# A minibinder against the Rap1a domain protein of Methylobacillus sp. MM3

## The covered surface

The binder covered a mostly helical face of the Rap1a immunity protein domain-containing protein from Methylobacillus sp. MM3. Methionine, leucine and tryptophan side chains lay there among glycines, bordered by charged residues and a loop. All structures and binding effects described here were computed, and none was measured in a laboratory.

Target sequence: MKQVLKCCTLIILLWSALPASAAMTGQELLNRCTASEKSVDGTEKLTGEEMLDAMWCMGYMSGLLDGFSVGDYKVGDAKVMCAPEEGLTRTQAMKIVNNWLREHPDALPKSGRRGALLALASAYPCK

Starting binder, 70 residues: QSRIERFIDAFIAELEKTLPKGSPEIKEAKRIKKKYKGDPEKALRALYKAFFNDPEFADKFGSQLIEALQ

In silico complex, binder last:
Amino acid sequence: MKQVLKCCTLIILLWSALPASAAMTGQELLNRCTASEKSVDGTEKLTGEEMLDAMWCMGYMSGLLDGFSVGDYKVGDAKVMCAPEEGLTRTQAMKIVNNWLREHPDALPKSGRRGALLALASAYPCK
Amino acid sequence: QSRIERFIDAFIAELEKTLPKGSPEIKEAKRIKKKYKGDPEKALRALYKAFFNDPEFADKFGSQLIEALQ
Repeated sequence: MKQVLKCCTLIILLWSALPASAAMTGQELLNRCTASEKSVDGTEKLTGEEMLDAMWCMGYMSGLLDGFSVGDYKVGDAKVMCAPEEGLTRTQAMKIVNNWLREHPDALPKSGRRGALLALASAYPCK
Repeated sequence: QSRIERFIDAFIAELEKTLPKGSPEIKEAKRIKKKYKGDPEKALRALYKAFFNDPEFADKFGSQLIEALQ
């Protein structure tokens, strides 16, 4: 009975040590937003799954850009991105994020949201 | 039910939650689903052409799109 209890406790601790499945990684973001980049030339060459990923990416970029327009993204009290006066399109944001993630493979296993914010902050630093 | 079929149903549900009853977007999405019943990929392509070729669409319906793709 002691060994069975110890085994069950270890199994429970191992299960609780699994990474949370709620966080999107940089790799998942890049995969979905690569489908969006491919869709720029039309959708005839996209699979159904790629069309869903492209739509997801455009929705994600819309939400991300809306957050910047209301000043939601800060580190401490400072803004992390200073967008151009004319703003950014979803396609511009998607290409910036994709290029940055391809150039920073260490970001791929990490938070996709953080990677997207770092990508945009790198492209549009505040003075 | 396929991921595509779940998306189509969830997207229509999100439109119904956020738009007035009888909105042309709801009618068009339902028409496409009915026309291509049994062929979800064809339904998705038609939906994409009708809604997602509009460059302003994600600005108007981005939150519904994200919710439907969860």

Binder helix 1 rested on target G48, L52 and M55, with salt bridges to E49 and D53. Helix 3 crossed target M51 and M55 and reached the loop around L46, while helix 4 lay over W56, G59 and Y60 and paired with R90. Each variant was made from the best design so far, the incumbent, and compared with it. All substitutions were in the binder.

## Helices 3 and 4 at the borders of the site

The N53L substitution was predicted to enhance affinity. In helix 3, N53 had made no stable contact with the target, and the leucine only grazed target S39. Binder R45 settled against target K45 despite their like charges and gave up a hydrogen bond to the T43 backbone. Binder Y48 left target T43, and binder L44 left target M55. These contacts did not explain the gain, though leucine's greater helix propensity may have contributed. N53L entered the incumbent.

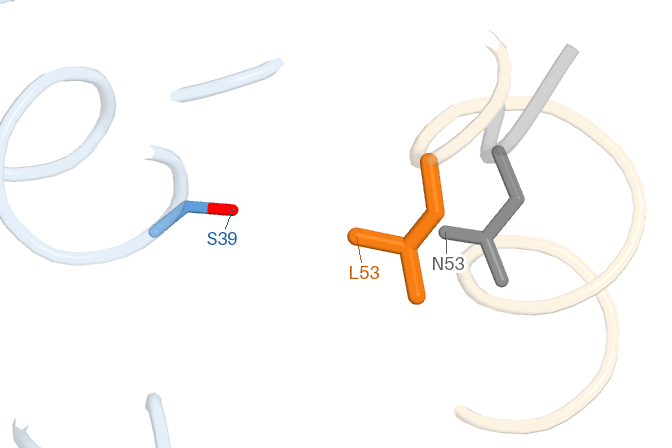
N53L beside target S39, with the old side chain in gray, the new one in orange and target residues in blue. Here and below, any dashes link polar atoms that lie close in one sampled model; the discussion ignores those that don't recur across predictions.

The predicted outcome of A58L for engagement of the target was essentially no change. In helix 4, alanine had packed against target M58 and R90, and its backbone had hydrogen-bonded to target S62. Leucine kept the packing but not the bond, while binder L44 regained target M55. The site apparently had room for a larger hydrophobic group without rewarding it, and the variant was set aside.

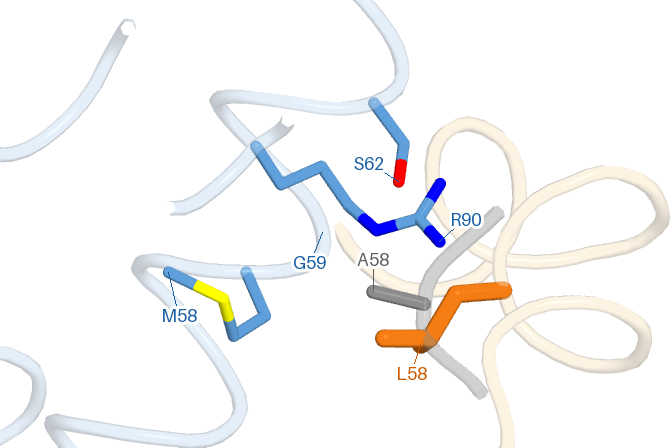
A58L with target M58, G59, S62 and R90.

The binder bearing R45K was predicted to engage the target far less tightly than the incumbent. From helix 3, the arginine had lain against target K45 and M51 and hydrogen-bonded to the L46 backbone. With lysine, no reliable bound arrangement emerged. Since the charge was preserved, the position probably depended on arginine's reach and its flat guanidinium group, which can both pack and donate hydrogen bonds. Arginine stayed.

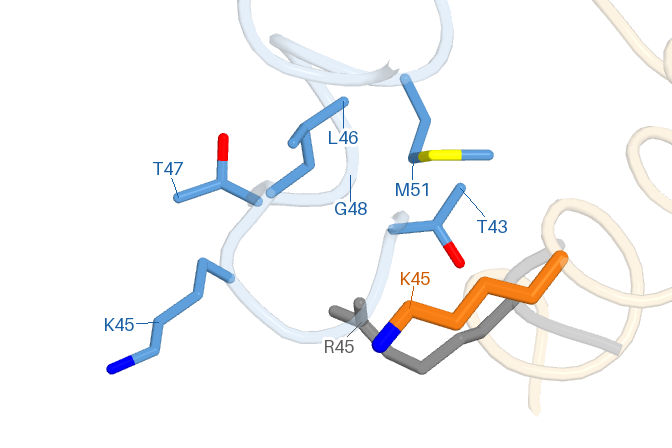
R45K near target K45, L46, T47 and M51.

The computed effect of A68L on binding was neutral. Neither alanine nor leucine at this helix 4 position made lasting contact with the target, so the added bulk presumably had nothing to bind. The incumbent was unchanged.

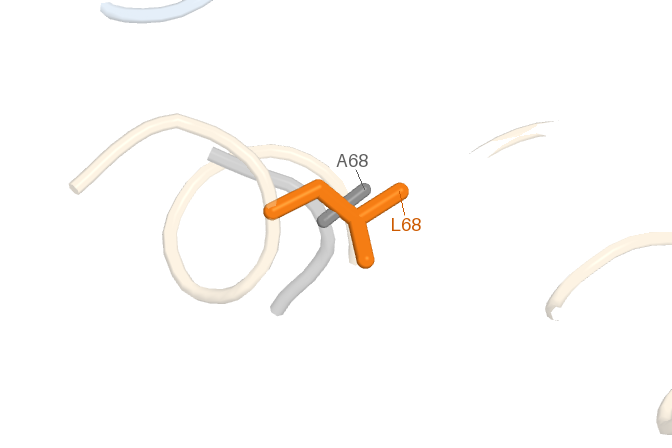
A68L, with no target residue close enough to be drawn.

The K17R+A58L+S63P+A68L combination enhanced predicted affinity. Position 17 in helix 1 and position 68 remained out of contact, and L58 again packed against target M58 and R90 without the bond to S62. The new feature was P63 in helix 4, which lay against target S62 and G63 where serine had made no stable contact. Elsewhere, binder L44 regained target M55 and binder F52 lost target M58.

A glycine leaves an open patch on a helix, which a compact proline ring could plausibly cover. That, and the neutrality of A58L and A68L alone, made S63P the likeliest contributor, but it was never isolated from K17R or the others. All four substitutions were carried forward.

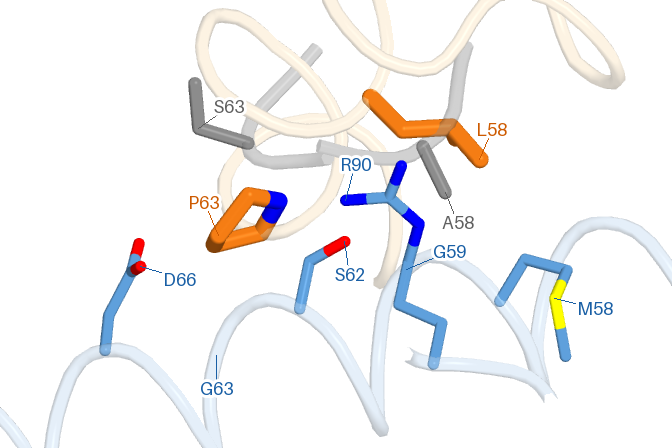
A58L and S63P with target M58, S62, G63, D66 and R90.

## The methionine patch and its surroundings

The modelled outcome of E41K+Y48L+L58D+Q70E was a large loss. In helix 3, Y48 had packed against target M51, A54 and M55 and hydrogen-bonded to S39; leucine retained only the packing. D58 lost contact with target M58 and R90, despite a charge complementary to the arginine. Binder position 41 moved from target G48 to T47 and M51, and the terminal E70 only brushed target W56.

The binder also shifted, parting its L44 from target G48 and its R45 from the L46 backbone. Removing the tyrosine hydroxyl and putting a charge beside a methionine were both plausible causes, but they could not be separated. The variant was dropped.

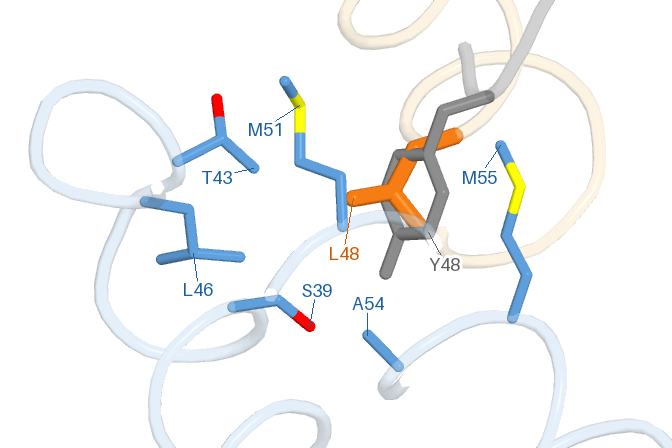
Y48L with target S39, M51, A54 and M55.

The binder bearing K49Q was expected to engage the target about as tightly as the incumbent. Although next to Y48 in helix 3, neither residue at position 49 held a contact with the target, which probably made its charge unimportant. The incumbent stood.

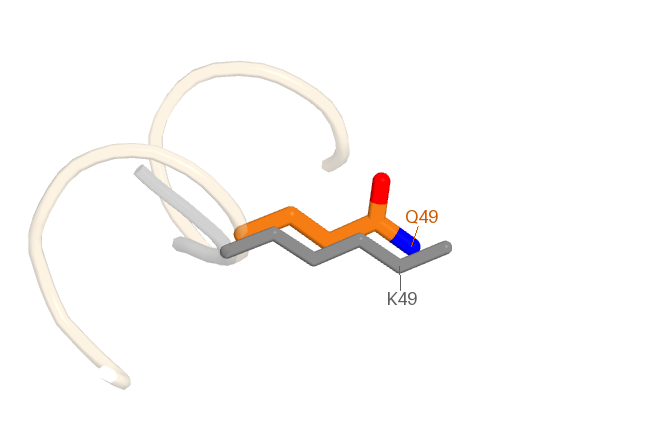
K49Q, with no target residue near enough to appear.

The predicted effect of R45Y+F52W+P55D+L58F on binding was strongly detrimental. Y45 kept contact with target M51 but lost K45 and the L46 backbone bond. In helix 3, W52 added packing on target M58 and hydrogen bonds to the M55 backbone and R90. In helix 4, D55 replaced proline's backbone bond to target R90 with a salt bridge, and F58 left target M58 to lie on G59, S62 and R90.

Meanwhile binder D59 lost its own salt bridge to R90, and binder P63 lost target S62. The new interactions thus seemed partly to displace existing ones. Losing R45 was a suspect, given R45K, though the larger aromatics may also have crowded the site. Nothing was retained.

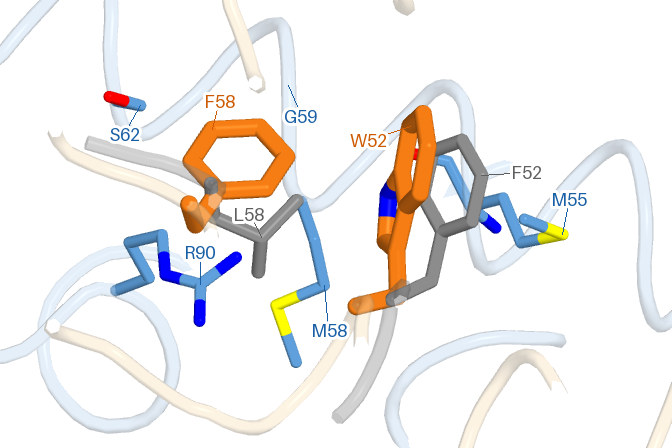
L58F and F52W with target M55, M58, G59, S62 and R90.

The I4V+E41D+Y48I+L69S combination reduced predicted affinity. V4 in helix 1 and D41 preserved their predecessors' contacts with target G48. I48 still met target M51 and M55 but lost A54 and the S39 hydrogen bond. In helix 4, L69 had packed against target L52, M55 and W56, with a backbone bond to R32; serine kept none of this.

Binder R3 gained a salt bridge to target D53, but binder L44 left target M55, and binder P55 and L58 left R90. Thinner hydrophobic coverage from positions 48 and 69 was the most natural reading, and the variant was not kept.

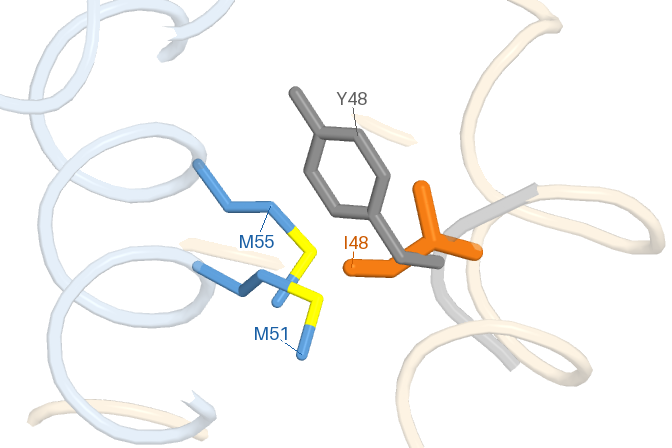
Y48I with target M51 and M55, the old binder laid onto the new pose.

The computed outcome of Y48L+P55A+L58K+P63D was a severe loss. The model could not place this binder with confidence, so there were no new contacts to inspect. Besides removing the tyrosine hydroxyl and both prolines at the helix 4 interface, the substitutions put a lysine near target R90 and an aspartate near target D66. Like-charge repulsion was possible at either site. The incumbent remained.

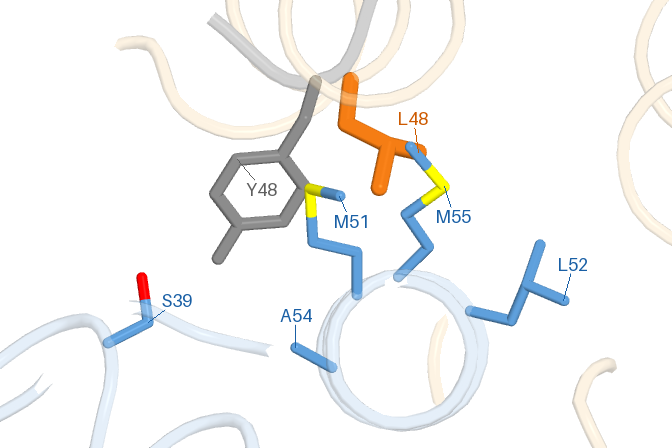
Y48L with target S39, M51, A54 and M55, the variant laid onto the earlier design's pose.

The binder bearing L44E+R45M+F52R+Q70E was modelled as engaging the target far less tightly than the incumbent. It adopted a different pose, with E44, M45 and E70 out of contact and R52 against target W56 instead of M55. In helix 3, L44 had sat among target G48, M51, L52 and M55, where a carboxylate would be costly to bury. That cost, a second charge at position 52 and the loss of R45 could each have contributed. The variant was rejected.

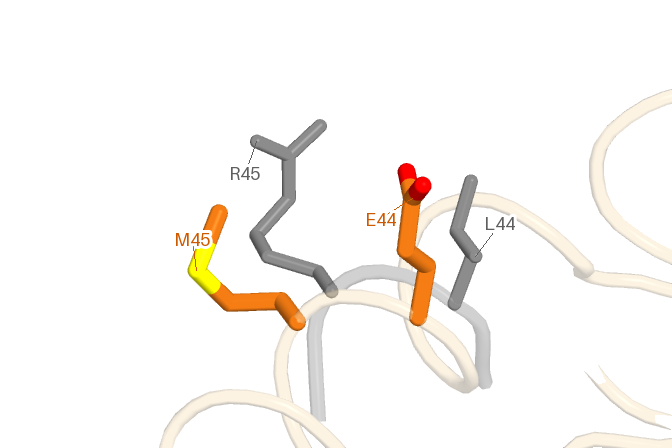
L44E and R45M, with the old binder laid onto the new pose and no target residue close enough to be drawn.

The effect of L44F on predicted binding was strongly detrimental. Phenylalanine still packed against target M51, L52 and M55 but lost G48. Binder E41 also lost its packing and hydrogen bond there, and binder R3 moved away from target R32. The rigid ring probably kept helix 3 from seating closely over the glycine, suggesting that shape mattered here as well as hydrophobicity. Leucine stayed.

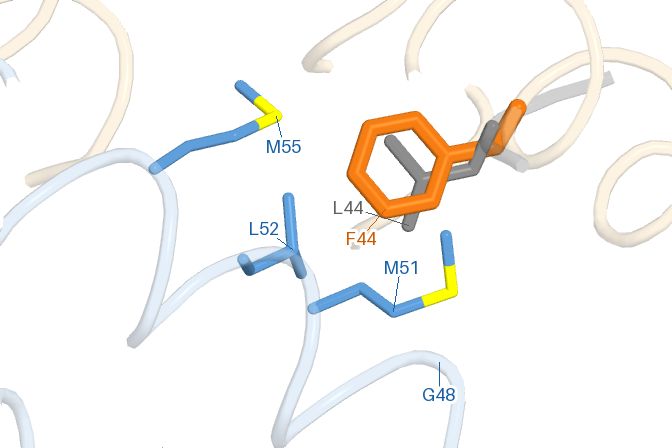
L44F among target G48, M51, L52 and M55.

## The rim near target G48 and R32

The E41K substitution was neutral with respect to predicted affinity. Glutamate had packed on target G48 and hydrogen-bonded to its backbone. Lysine instead lay against target T47 and M51 and bonded to the L46 backbone, a bond that binder R45 gave up. Binder R45 and Y48 picked up target T43, and binder R3 packed against target E49. This rim seemed able to rearrange around either charge, so E41K alone was unlikely to explain the earlier loss in combination. It was not adopted.

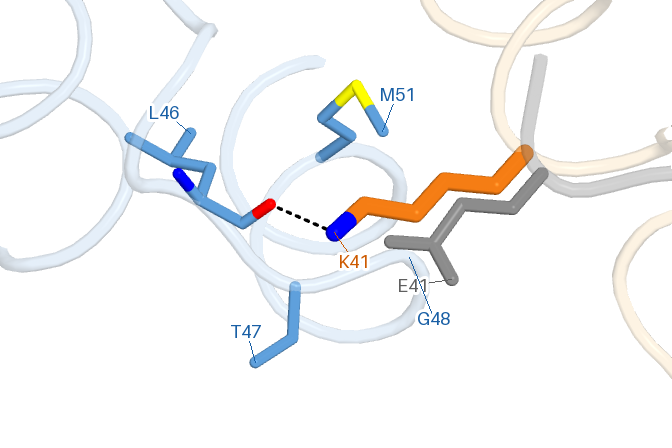
E41K with target L46, T47, G48 and M51.

The expected outcome of E41Q for engagement was no appreciable change. Glutamine lost both interactions with target G48 and only skimmed M51, while binder R3 again packed against target E49. The glutamate's hydrogen bond therefore appeared dispensable, which also suggested that its loss had not been the main trouble with L44F. The incumbent kept E41.

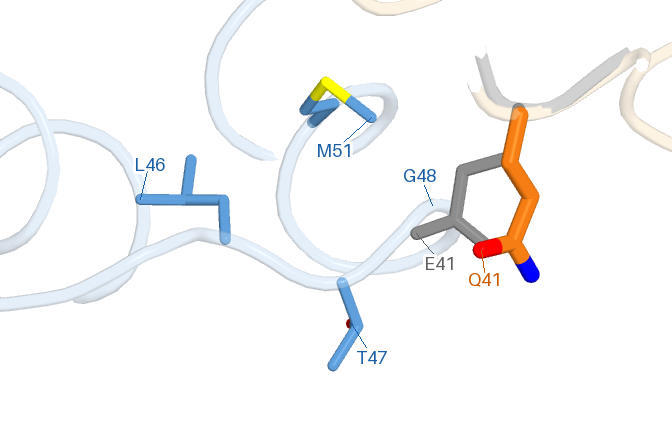
E41Q with target L46, T47, G48 and M51.

The binder bearing Q70E was predicted to hold the target about as tightly as the incumbent. The terminal glutamine had brushed target R32 and W56, and glutamate only brushed R32, forming no salt bridge. A chain end is often too mobile and solvated to profit from a nearby opposite charge, which may have applied here. Glutamine remained.

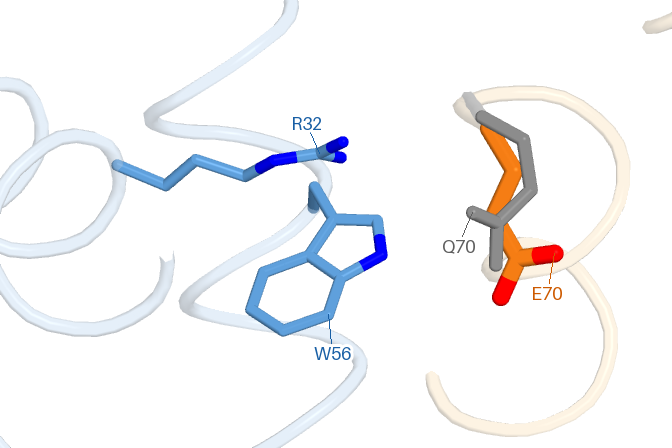
Q70E near target R32 and W56.

## Helices 1 and 3 over target L52 and M55

The modelled effect of R3G+F7Y+L47E+F52I on binding was heavily detrimental. No dependable complex was obtained. Glycine removed the helix 1 arginine that had paired with target E49 and packed on L52. Y7 brought a hydroxyl to a ring that had rested on target L52 and M55, and I52 removed another aromatic partner of M55. L47 in helix 3 had made no stable target contact, so a charge there may have disturbed the binder's own fold. The cause could not be assigned, and none of these was kept.

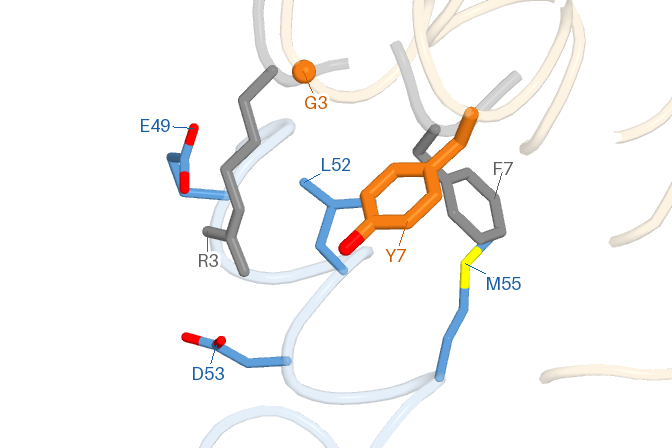
F7Y and R3G with target E49, L52, D53 and M55, the variant laid onto the earlier design's pose.

The A10L+E41K+Y48L+P63D combination sharply reduced predicted affinity. Again the binder could not be placed reliably. E41K had been tolerated alone, and A10 in helix 1 had been out of contact with the target, although leucine might have crowded the binder's core. Y48L and P63D, which altered the partners of target S39 and of S62 and G63, had already appeared together in a heavy loss. That recurrence cast suspicion on them without isolating either. The incumbent was retained.

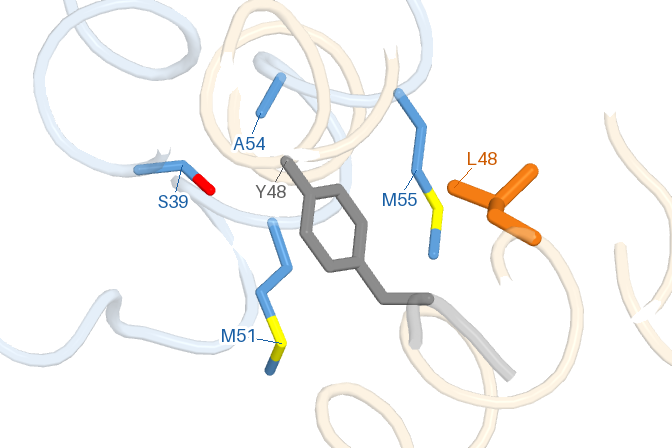
Y48L near target S39, M51, A54 and M55, with the variant laid onto the earlier design's pose.

The predicted outcome of F52Y for engagement of the target was an improvement. Tyrosine packed against target M55 just as phenylalanine had, preserving a commonly favorable pairing of aromatic ring and methionine. No new hydrogen bond appeared, so the contacts left the gain unexplained. F52Y was carried forward.

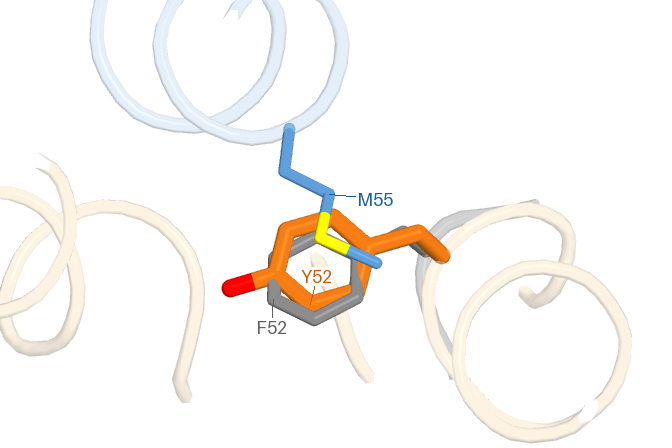
F52Y against target M55.

## The interface as a whole

The best design overall carried K17R+F52Y+N53L+A58L+S63P+A68L. It was predicted to bind far better than the starting binder, with a confidently modelled interface.

Final binder: QSRIERFIDAFIAELERTLPKGSPEIKEAKRIKKKYKGDPEKALRALYKAFYLDPEFLDKFGPQLIELLQ

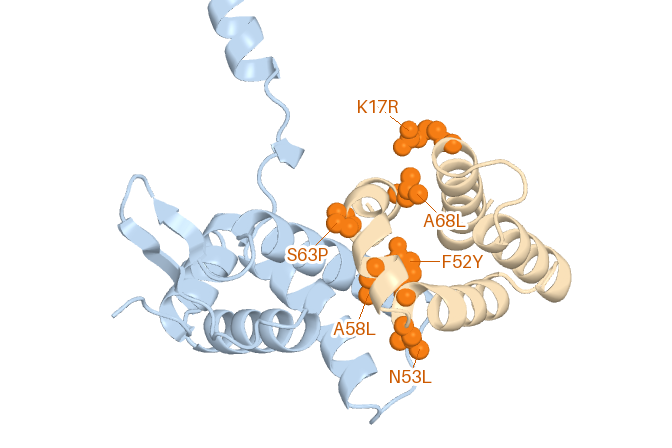
The final complex, with the target in pale blue, the binder in pale orange and the side chains that differ from the start as orange spheres.

The predictions favored close hydrophobic coverage of target M51, L52, M55 and W56, supplied by binder F7, L44, Y48, Y52, I66 and L69. The firmest preferences, each resting on a single substitution, were for leucine over phenylalanine at 44, arginine over lysine at 45, tyrosine over phenylalanine at 52, and leucine over asparagine at the peripheral position 53.

Evidence from combinations also favored a tyrosine at 48 that could reach target S39, a proline at 63 over target S62 and G63, and a hydrophobic side chain at 69. The final design kept salt bridges from binder R3 to target E49 and from binder D59 to target R90, though neither was tested alone. Binder positions 41, 49, 68 and 70 tolerated the single changes tried, and 58 accepted alanine or leucine.

The predictions argued against extra bulk at binder position 44 and against replacing R45, even conservatively. Less directly, they argued against aliphatic replacements for Y48 and against charges at 44, 52, 58 or 63. They favored keeping the close fit over the target's methionines and glycines above adding hydrogen bonds or salt bridges at its expense.